Designing a Minibinder Against the Shell Protein EutM

A surface that mixes hydrophobic side chains, charged groups and exposed backbone asks several things of a binder at once. Nonpolar atoms need a close fit, while polar groups need new partners for any water they lose. The site considered here, on the bacterial microcompartment shell protein EutM of Escherichia coli, presents such a mixture along a helix and a neighboring strand.

The target sequence is: MEALGMIETRGLVALIEASDAMVKAARVKLVGVKQIGGGLCTAMVRGDVAACKAATDAGAAAAQRIGELVSVHVIPRPHGDLEEVFPIGLKGDSSNL

The starting design, a helical minibinder of 82 residues, is: DKLSKLKTALQLLYMLVAQAESPDVERILKFADSMYAEIDNLTRKETESRFNKMIRATKDKTLKAILQKFLSIILSIYEANS

Predicted starting complex, target first:
Amino acid sequence: MEALGMIETRGLVALIEASDAMVKAARVKLVGVKQIGGGLCTAMVRGDVAACKAATDAGAAAAQRIGELVSVHVIPRPHGDLEEVFPIGLKGDSSNL
Amino acid sequence: DKLSKLKTALQLLYMLVAQAESPDVERILKFADSMYAEIDNLTRKETESRFNKMIRATKDKTLKAILQKFLSIILSIYEANS
């Protein structure tokens, strides 16, 4: 029962601040990042639905304080159904850096 | 909470570099991994020195720019009010 939380920012400064806020605010783990171009960046976390909502709320506040928030999304995960849409855990590491 | 932000920055660096196609990728991933493991024992100057060494060793212009950007952000995290 893992949801996907996503936050999009303009620039890496805001993305790092948002990502740090997300993982501190709730039981979520960073699972992906995308850079689209034009300075737009997205970070993705996984956890249960409530955790992802709490995380993205905290991340949004952090990014907005900098003035660089673009969007937030939470995709609830029904039992076992969301498997192929987002590139998560490509290396199988849950942020084992 | 500087350590938390430093570790988050290194995780994002790792994930971003892992998406690239370049001979430099593997070296940078190993670098990011080692930095993550040691960062709570490194000073600002030691962190900067290691990043500059990796930046000099990186030939791919895009990856070099990414490293330079992350170094700038990481140094600002060290300098933040704590």

Nothing here is measured in a laboratory; every structure and every outcome is a computed prediction. Each trial mutates the best design so far, called the baseline, and is compared with it.

In trial 1, with Q19W in place, the target is predicted to be engaged far worse than by the baseline. Binder Q19, on helix 1, hydrogen-bonds to the backbone of target V33. Tryptophan keeps this bond and adds packing against target P87, I88 and L97, but binder M15 loses target V31 and binder D1 loses its salt bridge to target K24. The bulky ring may fit only at the expense of other contacts.

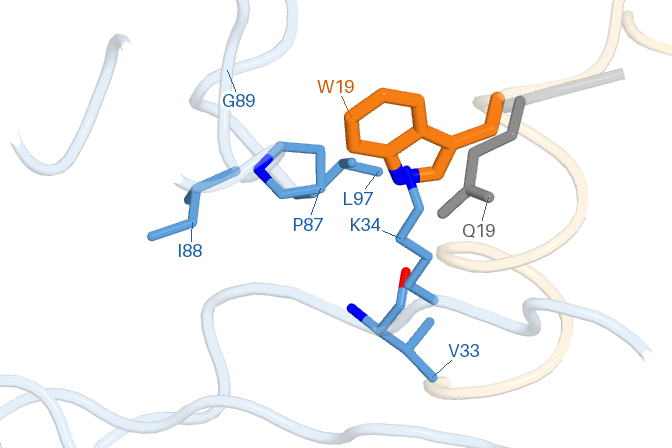
Q19W near target V33, P87, I88 and L97, with the old side chain gray, the new one orange and target residues blue. In every panel, a dashed line is a polar contact in that particular model; only those that persist from model to model count as bonds in the text.

Following K5T/M15I in trial 2, the target is expected to be bound less well than by the baseline. On helix 1, threonine trades the salt bridge between binder K5 and target E17 for a hydrogen bond to target D20. Isoleucine retains methionine's contacts with target L30, G32 and V33 but misses V31. Either mutation could be responsible.

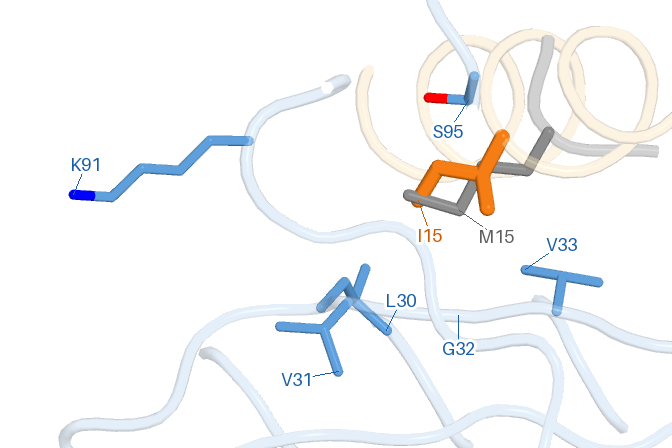
M15I beside target L30, V31, G32 and V33.

Trial 3 introduces L12I, and the predicted consequence for complex formation is a gain. This helix 1 side chain still meets target L15, I16 and V33, although it leaves L30, and the salt bridge from binder D1 to target K24 disappears. Isoleucine's branching may suit the hydrophobic patch between the target's helix and strand, but the contacts alone do not explain the gain. L12I enters the baseline.

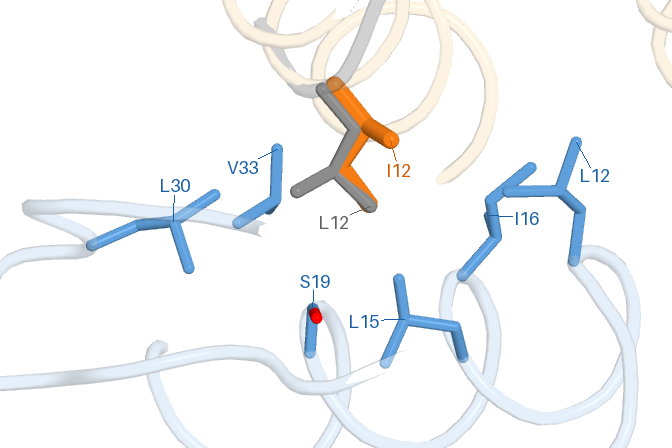
Binder L12I among target L12, L15, I16, S19, L30 and V33.

In terms of predicted binding, S4E/Q11I in trial 4 is a long step backward. On helix 1, binder S4 hydrogen-bonds to target D20, whereas glutamate places a like charge beside it while forming a salt bridge with target K24. Binder Q11 grazes target L30, and its replacement rests against target L97. Binder T8 also loses its hydrogen bond to D20. Disruption around this aspartate is a plausible cause, although the two mutations are not separated.

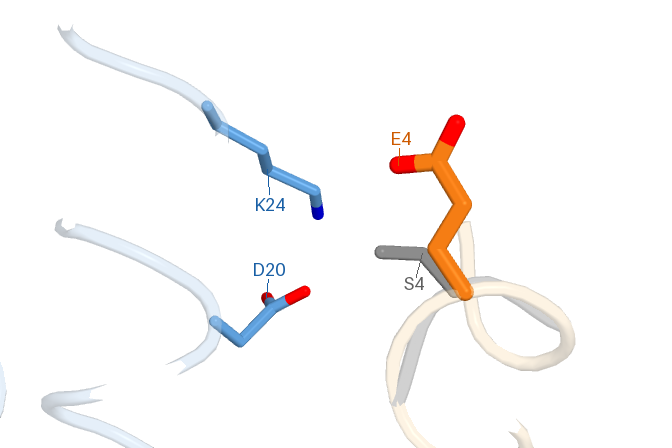
S4E near target D20 and K24, with the old binder laid onto the new pose.

In trial 5, I66L probably diminishes predicted affinity. Binder I66, on helix 4, has no consistent target contact. Leucine just reaches target L12, while binder I73 loses its packing against that residue, which may be a poor exchange.

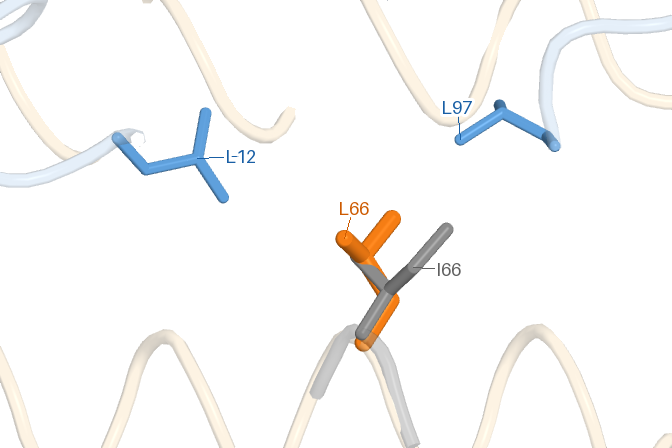
I66L with target L12 and L97.

After K69L in trial 6, the binder is predicted to hold the target far more loosely than the baseline does. Both side chains merely brush target L12 from helix 4. Elsewhere, contacts appear with S94 and L97 near the target's C terminus, while binder I12, M15 and I73 lose target L15, V31 and L12, respectively. The cost may lie in this wider rearrangement.

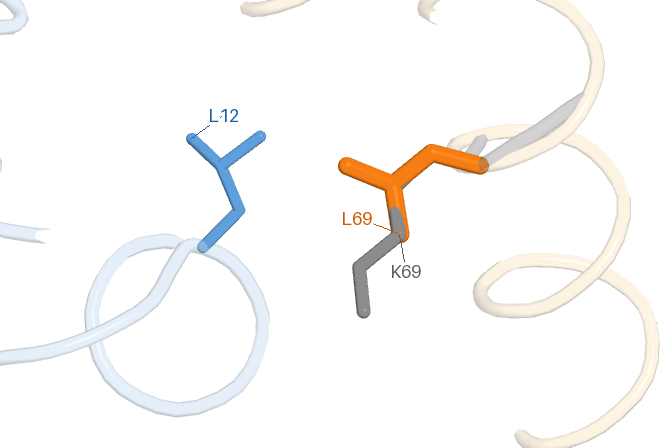
K69L beside target L12, with the old binder superimposed on the new pose.

With I73F in place in trial 7, modelled engagement of the target is far poorer than the baseline's. Binder I73, on helix 4, spans target L12, V13 and I16. Phenylalanine keeps only the latter two, and binder F70 loses target L12 as well. Both side chains are hydrophobic, so the likely difficulty is the size and flat shape of the ring.

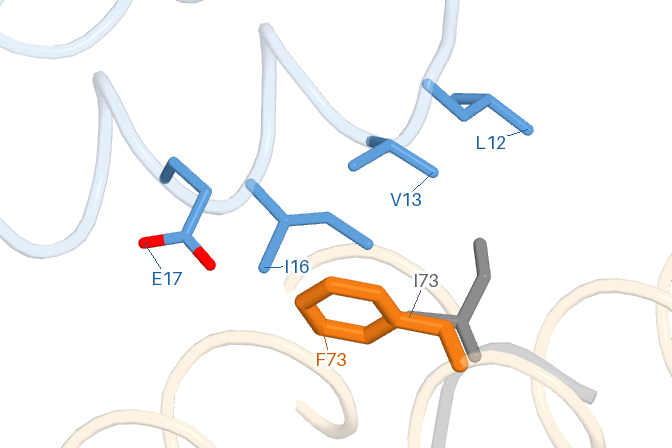
I73F facing target L12, V13, I16 and E17.

Following L16Y in trial 8, binding is expected to be weaker than the baseline's. Binder L16, on helix 1, lies against V33 and Q35 of the target strand. Tyrosine keeps both and adds target L12 and K34, so lost contacts do not explain the result. Accommodating a larger ring with a polar hydroxyl may cost more than the extra packing returns.

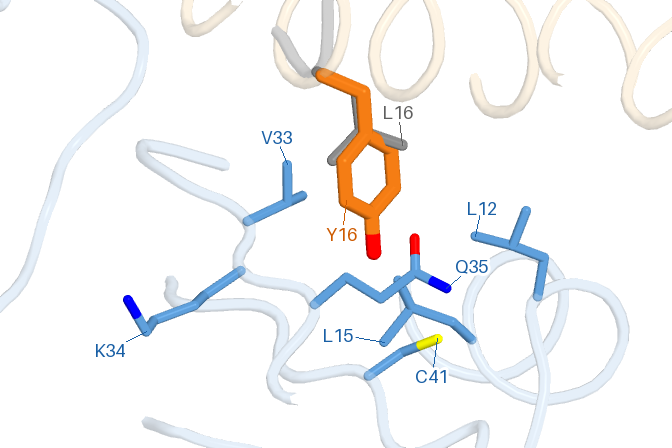
L16Y near target L12, V33, K34 and Q35, with the old binder overlaid on the new pose.

Trial 9 combines L6I/F70I, with essentially no predicted consequence for complex formation. Binder position 6, on helix 1, makes no lasting target contact in either form. On helix 4, binder F70 packs against target L12, whereas isoleucine lightly touches target L12 and I16. Binder L16 now also reaches target L12, perhaps compensating. Neither mutation is kept.

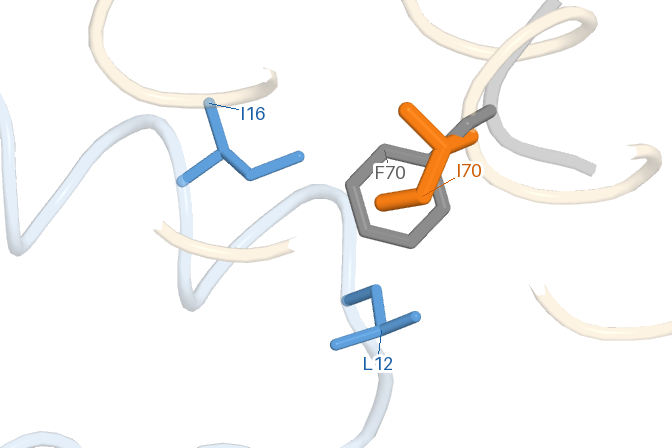
F70I with target L12 and I16.

For predicted binding, Q11F in trial 10 is a large setback. Where binder Q11 only skims target L30, phenylalanine presses against target L30 and L90. Its neighbor on helix 1, binder I12, gains target L30 but loses L15, which suggests that the ring disturbs the adjacent packing.

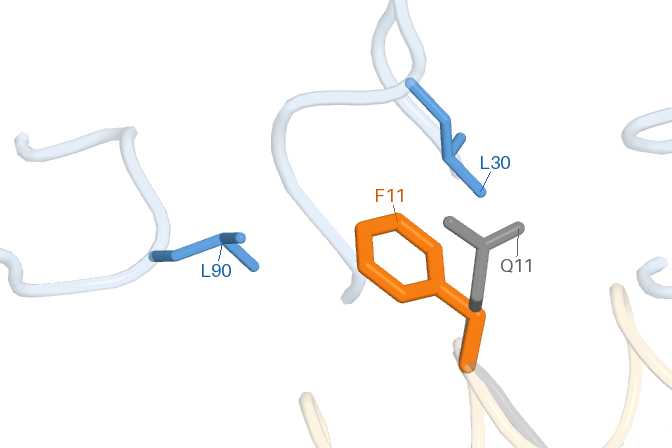
Q11F near target L30 and L90, with the old binder laid onto the new pose.

In trial 11, E46Q seems to leave predicted affinity intact. Neither side chain at this helix 3 position has a stable target contact, which probably explains the tolerance. Helix 1 gains contacts with target F86, G89 and L90, and binder M15 loses target V31, without evident net effect. The baseline is unchanged.

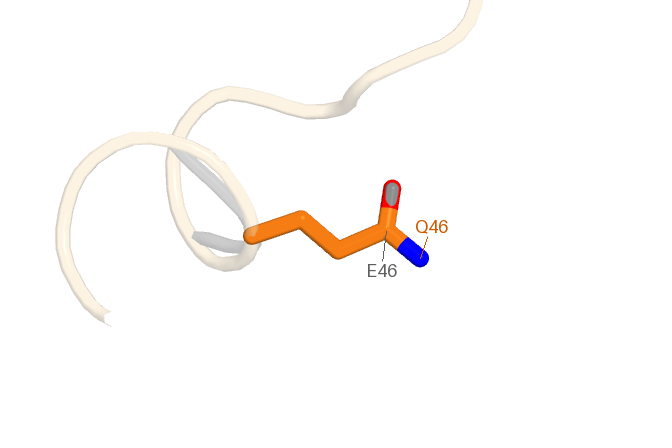
E46Q, with the old binder overlaid on the new pose and no target residue close enough to draw.

After F70G in trial 12, the binder's computed hold is much looser than the baseline's. Glycine removes the side chain that meets target L12 and supplies no contact in its place. It also favors helices poorly, so helix 4 may be destabilized.

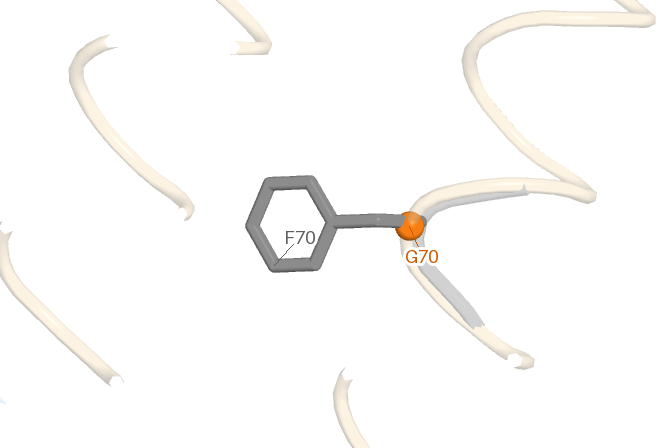
F70G, with the old binder superimposed on the new pose and no target residue near enough to show.

With L16T in place in trial 13, the target is predicted to be engaged less well than by the baseline. The packing of binder L16 against target V33 and Q35 dwindles to glancing contact. Together with the tyrosine variant, this suggests a preference for a medium-sized, wholly nonpolar side chain.

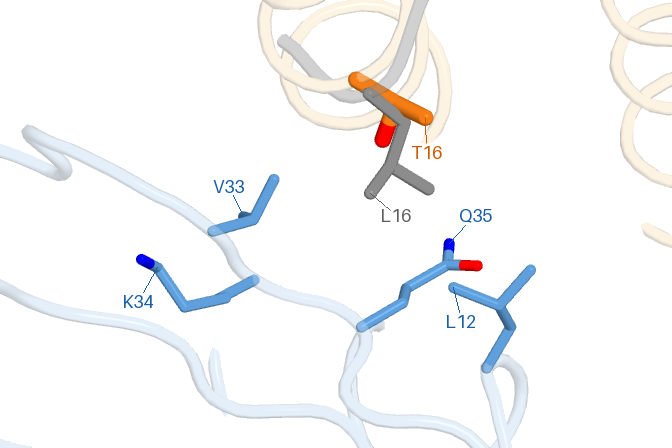
L16T beside target L12, V33, K34 and Q35.

Following R44M/F70I in trial 14, the target is expected to be bound worse than by the baseline. Binder position 44, on helix 3, has no regular target contact before or after, and I70 again only grazes target L12 and I16. Binder Q11 gains contacts with target L30, L90 and D93, but binder T8 loses its hydrogen bond to target D20. That loss may matter, although neither mutation can be singled out.

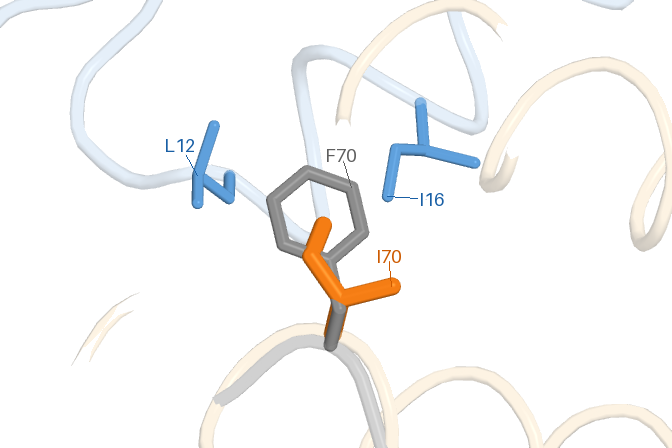
F70I near target L12 and I16, with the old binder laid onto the new pose.

Trial 15 makes T8Y, and the computed consequence for complex formation is a large loss. Binder T8, on helix 1, nestles against target I16, S19 and D20 and hydrogen-bonds to the aspartate. Tyrosine lies against target D20 and V23 without that bond. Both residues carry a hydroxyl, but tyrosine presumably holds it too far from the backbone to serve the same partner.

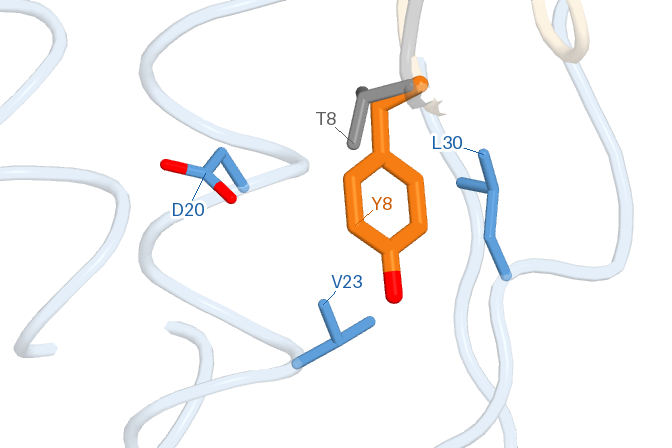
T8Y near target D20, V23 and L30, with the old binder overlaid on the new pose.

In terms of predicted binding, K69E in trial 16 is an improvement over the baseline. Glutamate packs against target L12, which binder K69 scarcely touches, and the other contacts are preserved. No salt bridge to the target appears. Since leucine fares badly here, simply removing the positive charge seems insufficient; the closer fit or the negative charge may contribute. K69E joins L12I in the baseline.

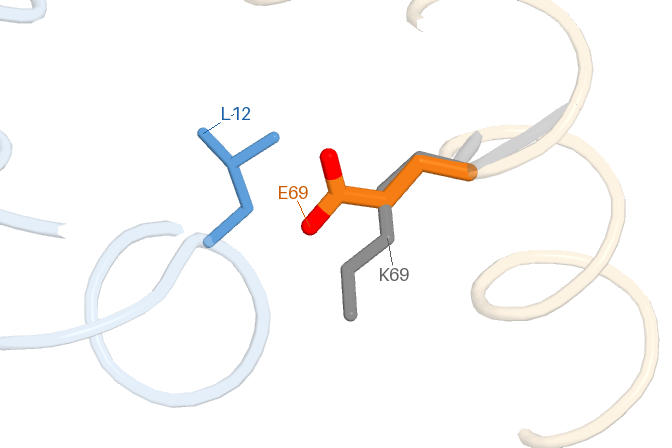
K69E beside target L12, with the old binder superimposed on the new pose.

In trial 17, Y14H appears to preserve predicted affinity. Neither ring makes a persistent target contact from this helix 1 position, consistent with a peripheral role. Binder Q19 gains packing against target K34 without apparent benefit, and the mutation is not carried forward.

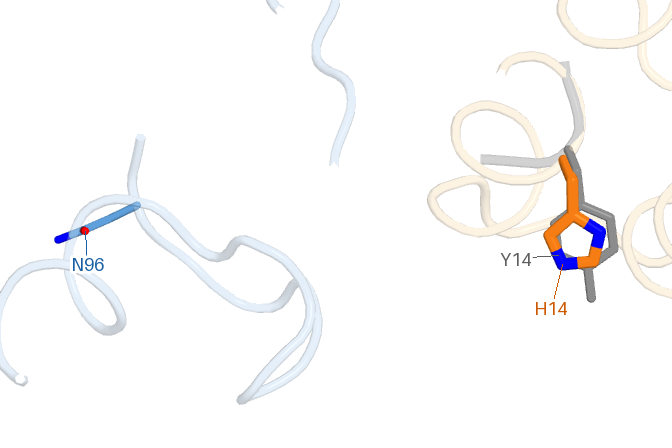
Y14H with target N96.

After D33E/F70I in trial 18, the binder is predicted to hold on slightly more loosely than the baseline does. Binder position 33, on helix 2, has no settled target contact with either acid. In this baseline, binder F70 covers both target L12 and I16, and isoleucine only brushes them. The thinner packing could account for the small loss, although it is not tested alone.

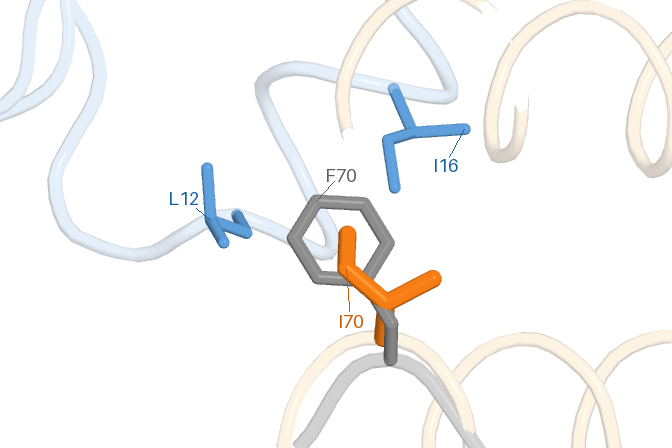
F70I facing target L12 and I16.

With D33E/I66L in place in trial 19, the target is predicted to be engaged slightly better than by the baseline. Neither original residue contacts the target consistently. Binder E33 now reaches target L97, binder L66 lightly touches target L12 and Q35, and binder Q11 settles against target L30. Each mutation has appeared in a less favorable variant, so the benefit may depend on their pairing or on the K69E background. Both are kept.

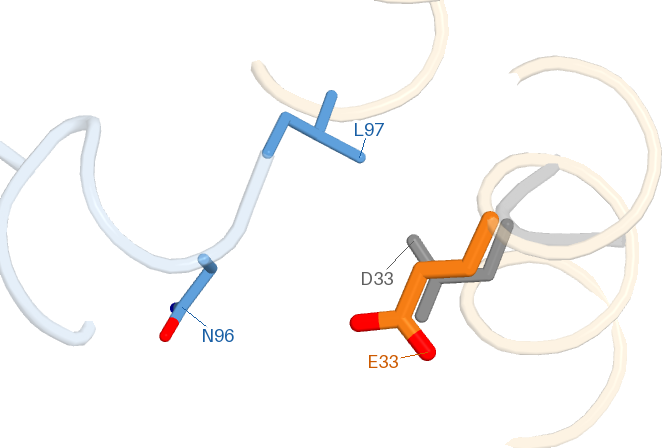
D33E near target N96 and L97.

The best design of the series carries L12I/D33E/I66L/K69E. Its interface is modelled with confidence, and it is predicted to bind far better than the starting design.

Its sequence is: DKLSKLKTALQILYMLVAQAESPDVERILKFAESMYAEIDNLTRKETESRFNKMIRATKDKTLKALLQEFLSIILSIYEANS

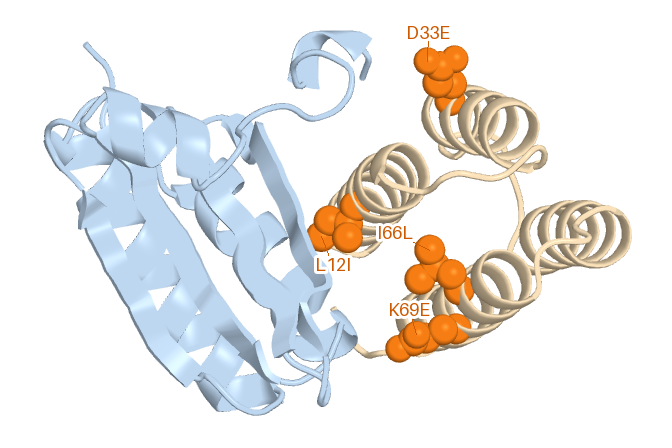
The whole final complex, with the target pale blue, the binder pale orange and the side chains that differ from the start as orange spheres.

The predictions favor a binder whose first helix matches each part of the EutM site in turn. Small hydroxyl-bearing residues at binder positions 4 and 8 hydrogen-bond to target D20, and binder K5 pairs with target E17. Isoleucine at binder position 12 meets target I16 and V33. Binder M15 and L16 lay nonpolar side chains along the target strand, and binder Q19 hydrogen-bonds to its backbone. The evidence for S4, K5 and M15 is less direct, because they change only in double mutants.

On helix 4, the predictions favor glutamate at 69, a substantial hydrophobic residue such as phenylalanine at 70, and isoleucine at 73, which together cover the patch formed by target L12, V13 and I16. Binder E33 and L66 add a small predicted advantage as a pair. The changes to avoid are aromatic residues at binder positions 8, 11, 16, 19 and 73, threonine at 16, leucine at 69, glycine at 70, and probably an acid at 4 beside target D20. At this site, predicted binding follows the fit of each side chain more closely than its bulk or hydrophobicity.